# Designing a nanobody against CsgB

The target is the curli minor subunit CsgB from Escherichia coli: ADRNRSHWSTSKTPSYTKSVSWQHHQSSFNQAAIIGQAGTNNSAQLRQGGSKLLAVVAQEGSSNRAKIDQTGDYNLAYIDQAGSANDASISQGAYGNTAMIIQKDSGNKANITQYGTQKTAIVVQRQSQMAIRVTQR

The starting nanobody, numbered sequentially rather than by an antibody scheme: DVQLVESGGGLVQPGGSLRLSCAASESSLSIFPMAWYRQGPGEQRELVAVITSRGISYYADSVKGRFTISRDNAKNMVYLLMSNLRPEDTAVYYCNRGFNGPWGQGTQVTVSS

Structure prediction before any mutation:
């Protein structure tokens, strides 16, 4: 009956902005998953397994794809996509990590993976067709 | 490092309004999401409102429709306009950059008749 860990906040319907939701984990102190979408065919998947996790996805435009997978504690993830066909993925474990991906224009791709503790990674892509993968141990 | 200073709190009657300000020094806020949190007596700090770098706002259900978060990147400022205040809004209010920055001292809001 305490199954918050297995649930995903997902998905996107093809043409409209959805309200944000708050997710409270039984052993959590403050935990939130916020998805805001405007435009068409934007997709967001969020998974949180742990405590004191904050995930925010803001998508505007078309066909943007975002994925946040958080485990551990005190991890913060932010994806902000404004454009088309941008692809962002954040995976965080351990604790105290901060990851941000901000993408404008089209076709940008960014992947942040944080295995260590208290790591910070910020990716800002303001042109088209930029790609980067950041791994922090 | 960024330093954030909250101001604008005070004592107000139920139904009243206050505008909180968050000023940053040293670093620009413009690419970061910004948030207001609050911590009431004996409670854990809770997220109240978020504004993205592009100015899109999200609110906790308890304040939706009554509070408005905004930002002025040119002035390096973030605001929280609080309307129709209730006793349960009594708390120390904190702003934060990127959801994991250092916390300032906050600004006290007290709603009491």

All structures here are computed, so every effect on binding is a prediction rather than a measurement.

1. What does Val50→Tyr do in the nanobody's CDR2? The valine rests against target Ile34. Predicted affinity decreases, and the starting design remains the current lead. The tyrosine meets target Val56 and Tyr78 instead, the pose shifts, and nanobody Phe99 loses target Val56. The ring may be too bulky for this spot.

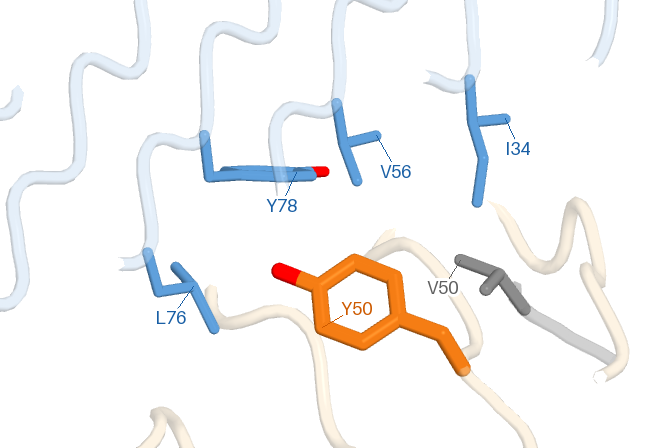
Val50→Tyr near target Ile34, Val56 and Tyr78, with the old side chain in gray, the new one in orange and target residues in blue. In every panel, a dashed line is a polar contact in that particular model; the text goes by what most predictions agree on, which may be fewer bonds.

2. How about Tyr58→Pro, also in CDR2? This tyrosine lies on target Ile34 too. The variant is a poorer predicted binder. Proline still touches Ile34, but the nanobody shifts, bringing its Arg54 close to the like charge of target Lys104. Losing the broad aromatic face and constraining the backbone could both contribute.

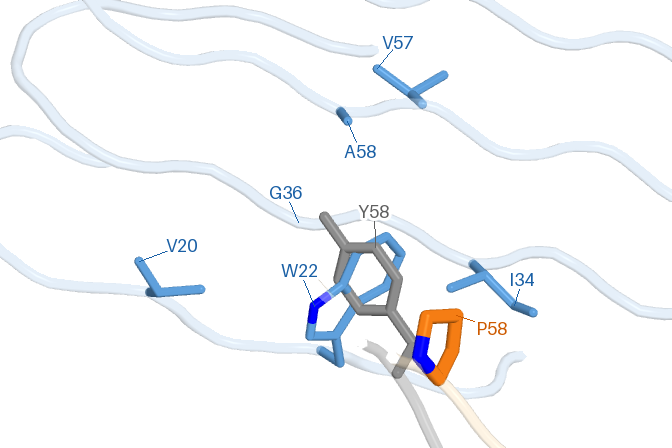
Tyr58→Pro with target Val20, Trp22, Ile34 and Gly36.

3. What happens when Thr52→Val is paired with Phe99→Trp? Thr52 in CDR2 touches target Tyr78, while Phe99 in CDR3 covers target Leu54, Val56 and Leu76. The predicted effect is positive, and this becomes the current lead. Val52 stays on Tyr78, but in a shifted pose Trp99 lies against target Asn30, Lys52, Leu53 and Tyr74. Nanobody Ile31 and Asn100 also gain target Met100 and Tyr74, respectively. The larger ring plausibly suits this partly polar patch, though neither substitution is tested alone.

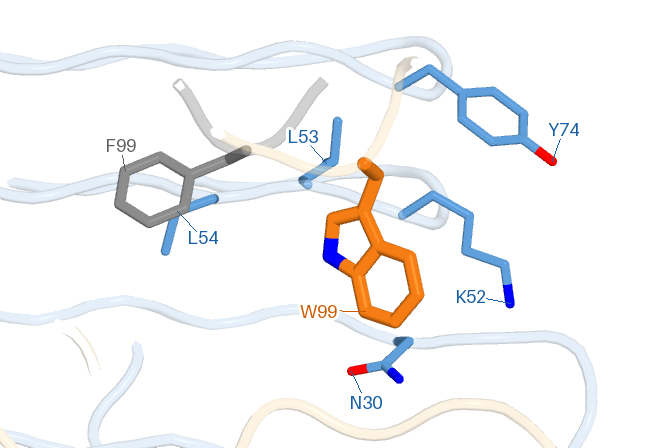
Phe99→Trp with target Asn30, Lys52, Leu53 and Tyr74, the old binder laid onto the new pose.

4. Does Tyr58→Phe make a difference? In the current lead, the tyrosine spans target Val20, Ile34 and Gly36. The modelled interaction gets stronger, and Phe58 is carried forward. It touches the same residues, while hydrogen bonds from nanobody Arg45 to target Asn30 and from nanobody Ser53 to target Tyr78 disappear. The contacts alone don't explain the gain, but a nonpolar patch may prefer a ring without a hydroxyl.

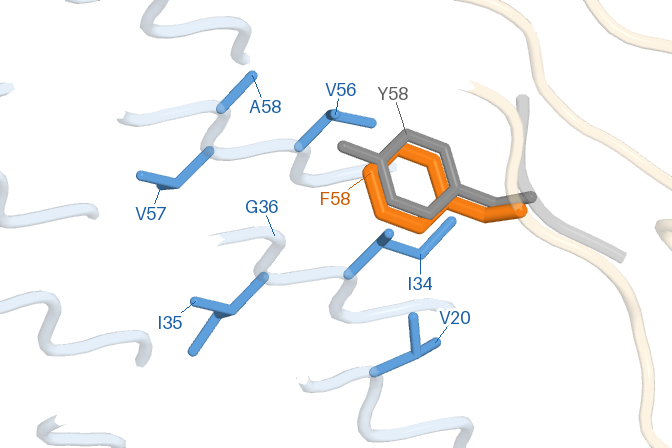
Tyr58→Phe with target Val20, Ile34 and Gly36.

5. What comes of Phe32→Thr with Arg54→Phe? Phe32 in CDR1 sits on target Met100 and Ile122, and Arg54 in CDR2 forms salt bridges with target Glu60 and Asp80. Predicted affinity decreases sharply. The pose moves, Thr32 retains only Met100, and Phe54 lies against target Ala58 and Asp80 with no charge to offer. Lost charge pairing is a likely cost, although the smaller residue at 32 may share the blame.

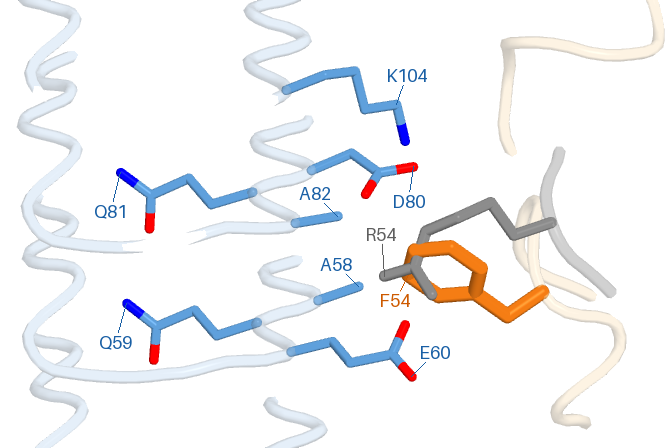
Arg54→Phe with target Ala58, Glu60 and Asp80.

6. How do Phe32→Leu and Val52→Arg fare together? The phenylalanine contacts target Met100 and Ile122, and the valine target Tyr78. This pair is expected to hurt considerably. Leu32 keeps the same partners, and Arg52 even adds a salt bridge to target Glu60. But the pose shifts, pulling nanobody Ile31 off target Met100 and nanobody Phe58 off target Gly36. Fitting in a long arginine may cost more than its salt bridge returns.

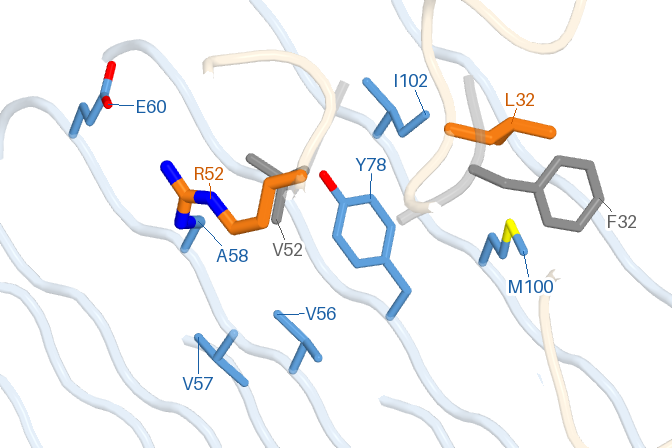
Val52→Arg and Phe32→Leu with target Val56, Glu60, Tyr78 and Met100.

7. What about Val52→Thr, Ile56→Arg and Asn100→Leu? Val52 touches target Tyr78, and Ile56 in CDR2 only grazes target Lys18 and Ala58. Asn100 in CDR3 hydrogen-bonds to the target backbone at Tyr74, Gly96 and Asn97. Predicted affinity is essentially unchanged, so the current lead stands. In a shifted pose, Thr52 keeps Tyr78 and nanobody Ser53 bonds to it again. Arg56 pairs with target Glu60, while Leu100 trades the backbone bonds for packing on target Leu76 and Thr98. Gains and losses may simply cancel.

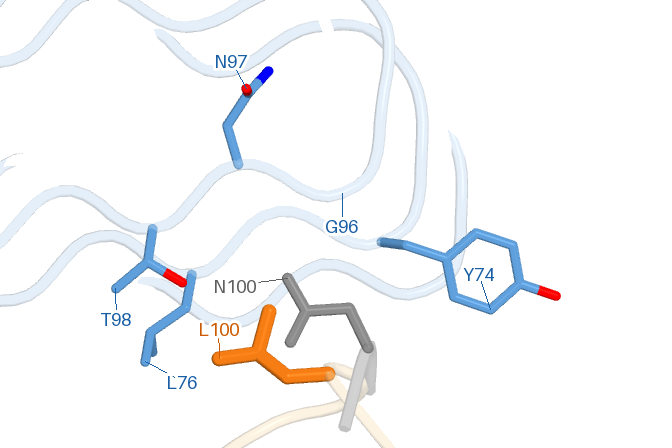
Asn100→Leu with target Tyr74, Leu76, Gly96 and Thr98.

8. Where do Phe32→Ser, Pro33→Ala and Phe58→Leu take the design? Phe32 covers target Met100 and Ile122, its CDR1 neighbor Pro33 meets target Tyr78, and Phe58 spans target Val20, Ile34 and Gly36. The result is a much poorer predicted binder. As the pose shifts, Ala33 holds Tyr78, but Ser32 keeps only Met100 and Leu58 only Ile34. Shrinking these side chains together probably gives up too much nonpolar packing.

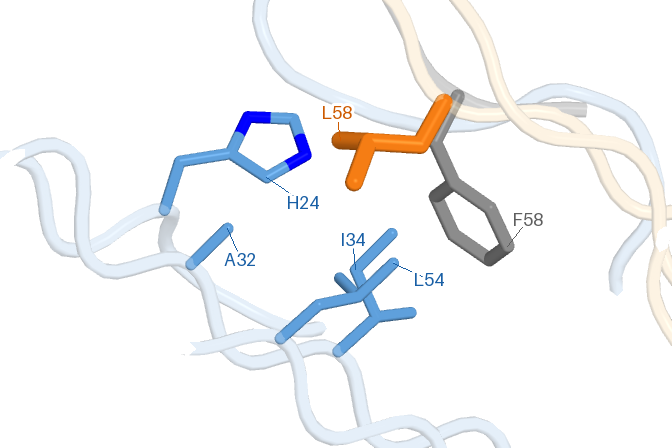
Phe58→Leu with target His24, Ala32 and Ile34, the old binder laid onto the new pose.

9. What is the effect of Tyr59→Ser plus Asn100→Phe? Tyr59 in CDR2 just brushes target Trp22, and Asn100 bonds to the target backbone at Tyr74, Gly96 and Asn97. The predicted effect is negative. Phe100 lies against target Tyr74, Gly96 and Gln118 without those bonds. Ser59 has no lasting contact, and nanobody Ala60 loses Trp22. Either substitution could be responsible, since Tyr59 may support its neighbors despite touching so little itself.

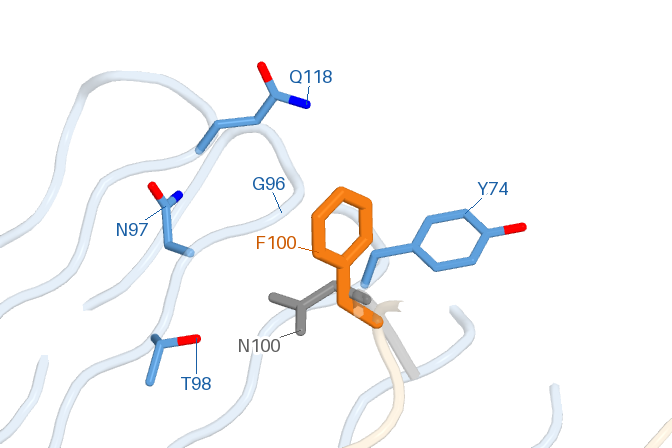
Asn100→Phe with target Tyr74, Gly96, Asn97 and Gln118.

10. How does the design respond to Val50→Ala? The valine still sits on target Ile34. The modelled interaction gets weaker. Alanine scarcely reaches Ile34, and a new contact between nanobody Phe58 and target Trp22 does not make up for it. Together with the tyrosine in step 1, this suggests that valine is about the size the space accepts.

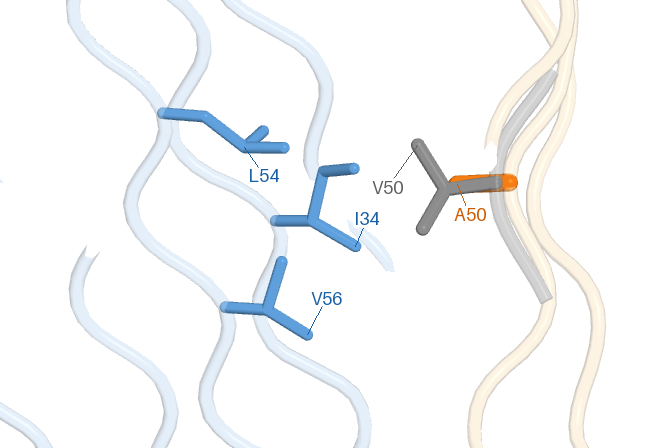
Val50→Ala with target Ile34, Leu54 and Val56.

11. What do Phe32→Tyr, Val52→Thr and Asn100→Arg add up to? Phe32 contacts target Met100 and Ile122, Val52 target Tyr78, and Asn100 the target backbone at Tyr74, Gly96 and Asn97. Predicted affinity increases, and all three substitutions enter the current lead. Tyr32 keeps Met100 and Thr52 keeps Tyr78, to which nanobody Ser53 again hydrogen-bonds. Arg100 bonds to the Gly96 backbone and extends to target Gln118. A long side chain with a polar tip may suit these target loops, but the credit cannot be divided.

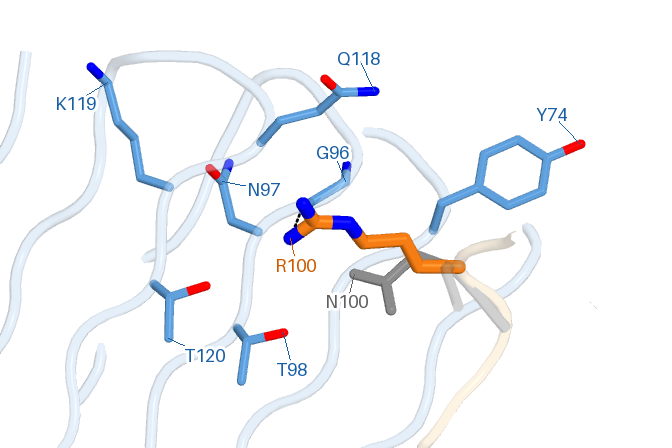
Asn100→Arg with target Tyr74, Gly96 and Gln118.

12. How does Arg100→Tyr compare? The arginine bonds to the backbone of target Gly96 and leans on target Gln118. The predicted effect is neutral, and Arg100 stays. Tyrosine lies against target Tyr74, Gly96 and Gln118 and hydrogen-bonds to the last of these. Positive charge therefore seems unnecessary here, as another residue able to pack and hydrogen-bond does about as well.

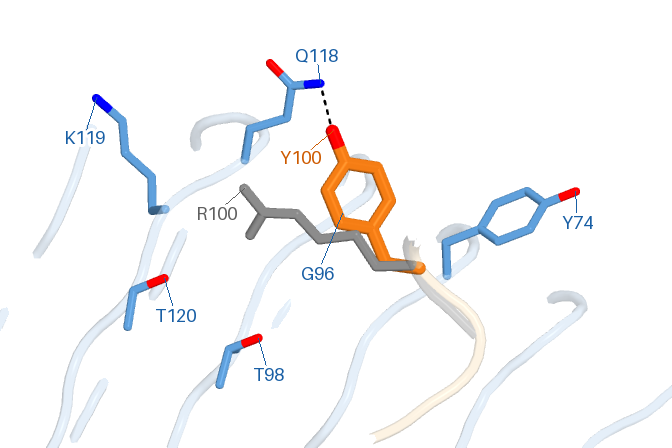
Arg100→Tyr with target Tyr74, Gly96 and Gln118.

13. What does Pro33→Asn do on its own? The proline nestles against target Tyr78 and Met100. The predicted effect is strongly negative. The variant cannot be placed on the target with any confidence, so its contacts are unknown. Proline may both shape CDR1 and supply a compact nonpolar surface, which asparagine would struggle to replace.

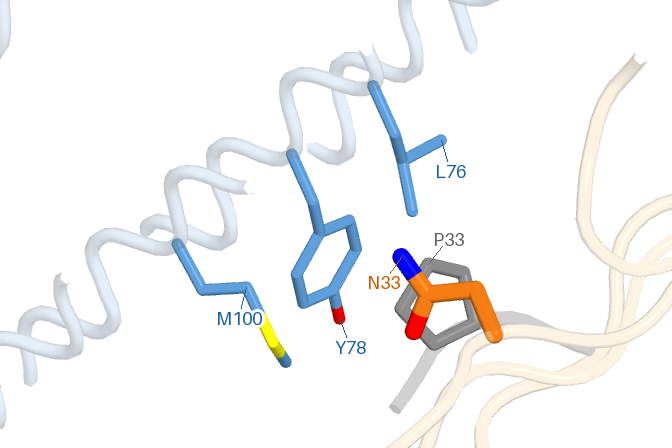
Pro33→Asn with target Leu76, Tyr78 and Met100.

14. What follows from Tyr32→Phe, Phe58→Ile and Tyr59→Val? Tyr32 touches target Met100, Phe58 lies on target Ile34 and Gly36, and Tyr59 skims target Trp22. The modelled interaction gets much weaker. Phe32 recovers target Ile122, and Ile58 keeps Ile34 while swapping Gly36 for target Trp22 and His24. Val59 only grazes His24, and nanobody Arg100 loses target Gln118. A branched side chain may be a poor stand-in for the flat ring at 58, though this step does not isolate it.

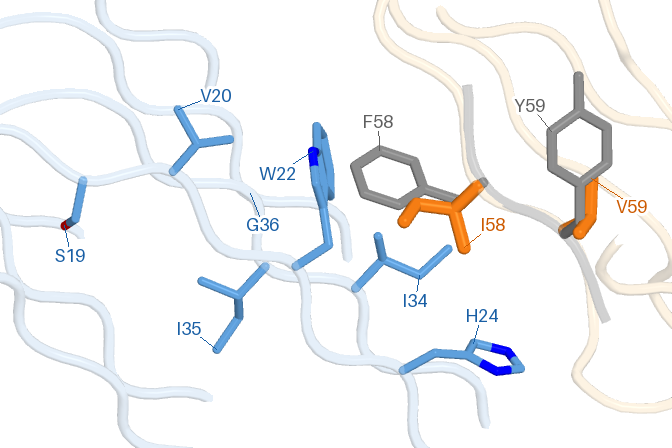
Phe58→Ile and Tyr59→Val with target Trp22, His24, Ile34 and Gly36.

15. And Ile31→Leu, Tyr32→Asn and Phe58→Trp? Ile31 in CDR1 reaches target Met100, Ile102 and Ile122, Tyr32 touches Met100, and Phe58 covers target Ile34 and Gly36. The combination is expected to hurt. In a shifted pose, Leu31 retains only Ile102 and Trp58 only Ile34. Asn32 stays on Met100, but nanobody Pro33 leaves it. Looser CDR1 packing and an oversized ring at 58 are both plausible causes.

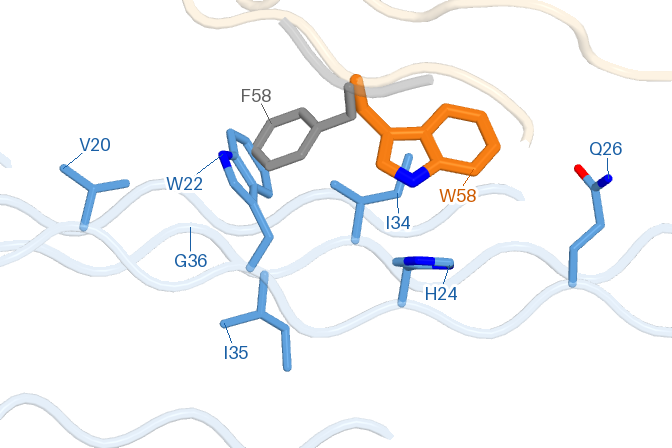
Phe58→Trp with target Val20, Trp22, Ile34 and Gly36.

16. How does Pro33→Ala work alongside Tyr59→Asn? The proline contacts target Tyr78 and Met100, and the tyrosine lightly touches target Trp22. Predicted affinity decreases steeply. Ala33 keeps Tyr78 but not Met100, and Asn59 finds no stable partner. This fits the importance of proline suggested by step 13, although the change at 59 may also contribute.

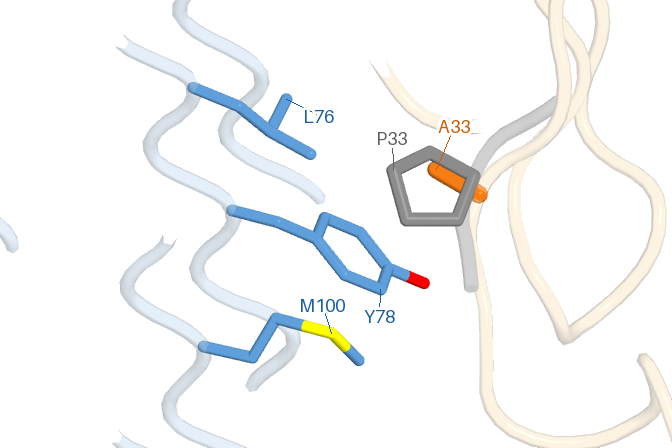
Pro33→Ala with target Leu76, Tyr78 and Met100.

17. What do Arg97→Gly and Gly98→Ser do at the start of CDR3? The arginine hardly touches target Leu76, and the glycine hardly touches target Leu54. This variant is a far poorer predicted binder. Gly97 remains marginal and Ser98 gains Leu76, while nanobody Ile31 and Ser53 lose their packing on target Met100 and Tyr78, respectively. The local contacts don't explain so large a drop; the original pair may set the shape of CDR3.

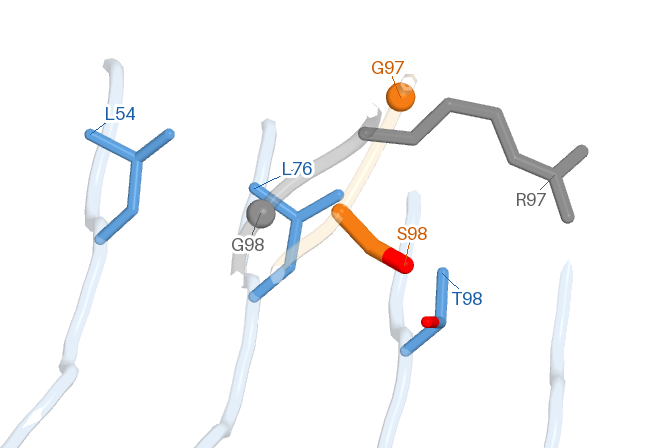
Gly98→Ser and Arg97→Gly with target Leu54, Leu76 and Thr98.

18. What results from Arg54→Tyr, Gly98→Trp and Arg100→Leu? Arg54 pairs with target Glu60 and Asp80, Gly98 grazes target Leu54, and Arg100 engages target Gly96 and Gln118. The modelled interaction gets far weaker. The nanobody adopts a different pose, with Tyr54 on target Glu60 and Ala82, Trp98 on target Leu76, Tyr78 and Met100, and Leu100 on target Ile122. The salt bridges are gone, and the bulk at 98 may be incompatible with the earlier arrangement.

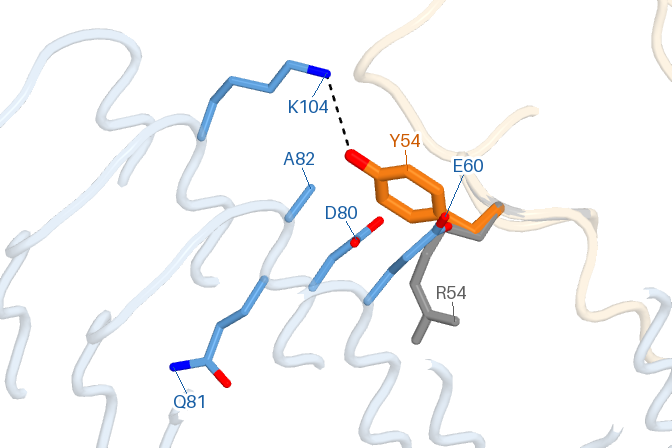
Arg54→Tyr with target Glu60, Asp80 and Ala82, the old binder laid onto the new pose.

The best design overall comes from step 11. It carries Phe32→Tyr, Tyr58→Phe, Phe99→Trp and Asn100→Arg, with position 52 back at its original threonine. It is a far better predicted binder than the start, and its interface is modelled with confidence.

Its sequence: DVQLVESGGGLVQPGGSLRLSCAASESSLSIYPMAWYRQGPGEQRELVAVITSRGISFYADSVKGRFTISRDNAKNMVYLLMSNLRPEDTAVYYCNRGWRGPWGQGTQVTVSS

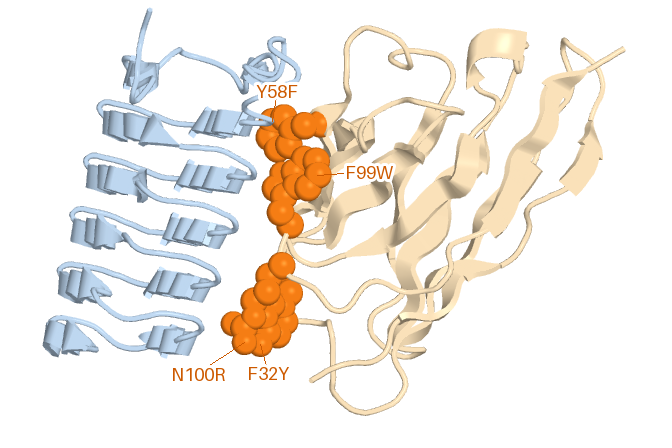
The whole final complex, with the target in pale blue, the nanobody in pale orange and side chains that differ from the start as orange spheres.

So what does CsgB want from a binder? The predictions favor close nonpolar packing across its strands, with polar contacts at the edges. In CDR1, that means Ile31, an aromatic residue at 32 and especially Pro33, gathered around target Met100. In CDR2, they favor valine at 50 and phenylalanine at 58 over target Ile34, compact Thr52 and hydrogen-bonding Ser53 at target Tyr78, and Arg54 against target Glu60 and Asp80. In CDR3, they favor Trp99 beside target Lys52 and Tyr74, and a residue that both packs and hydrogen-bonds, arginine or tyrosine, near target Gly96 and Gln118.

The clearest things to avoid are a much larger or smaller residue at 50, asparagine at 33 and proline at 58. The predictions also discourage removing the charge at 54, lengthening 52, or replacing nanobody Tyr59, Arg97 and Gly98, though those warnings rest on combined substitutions and are less certain.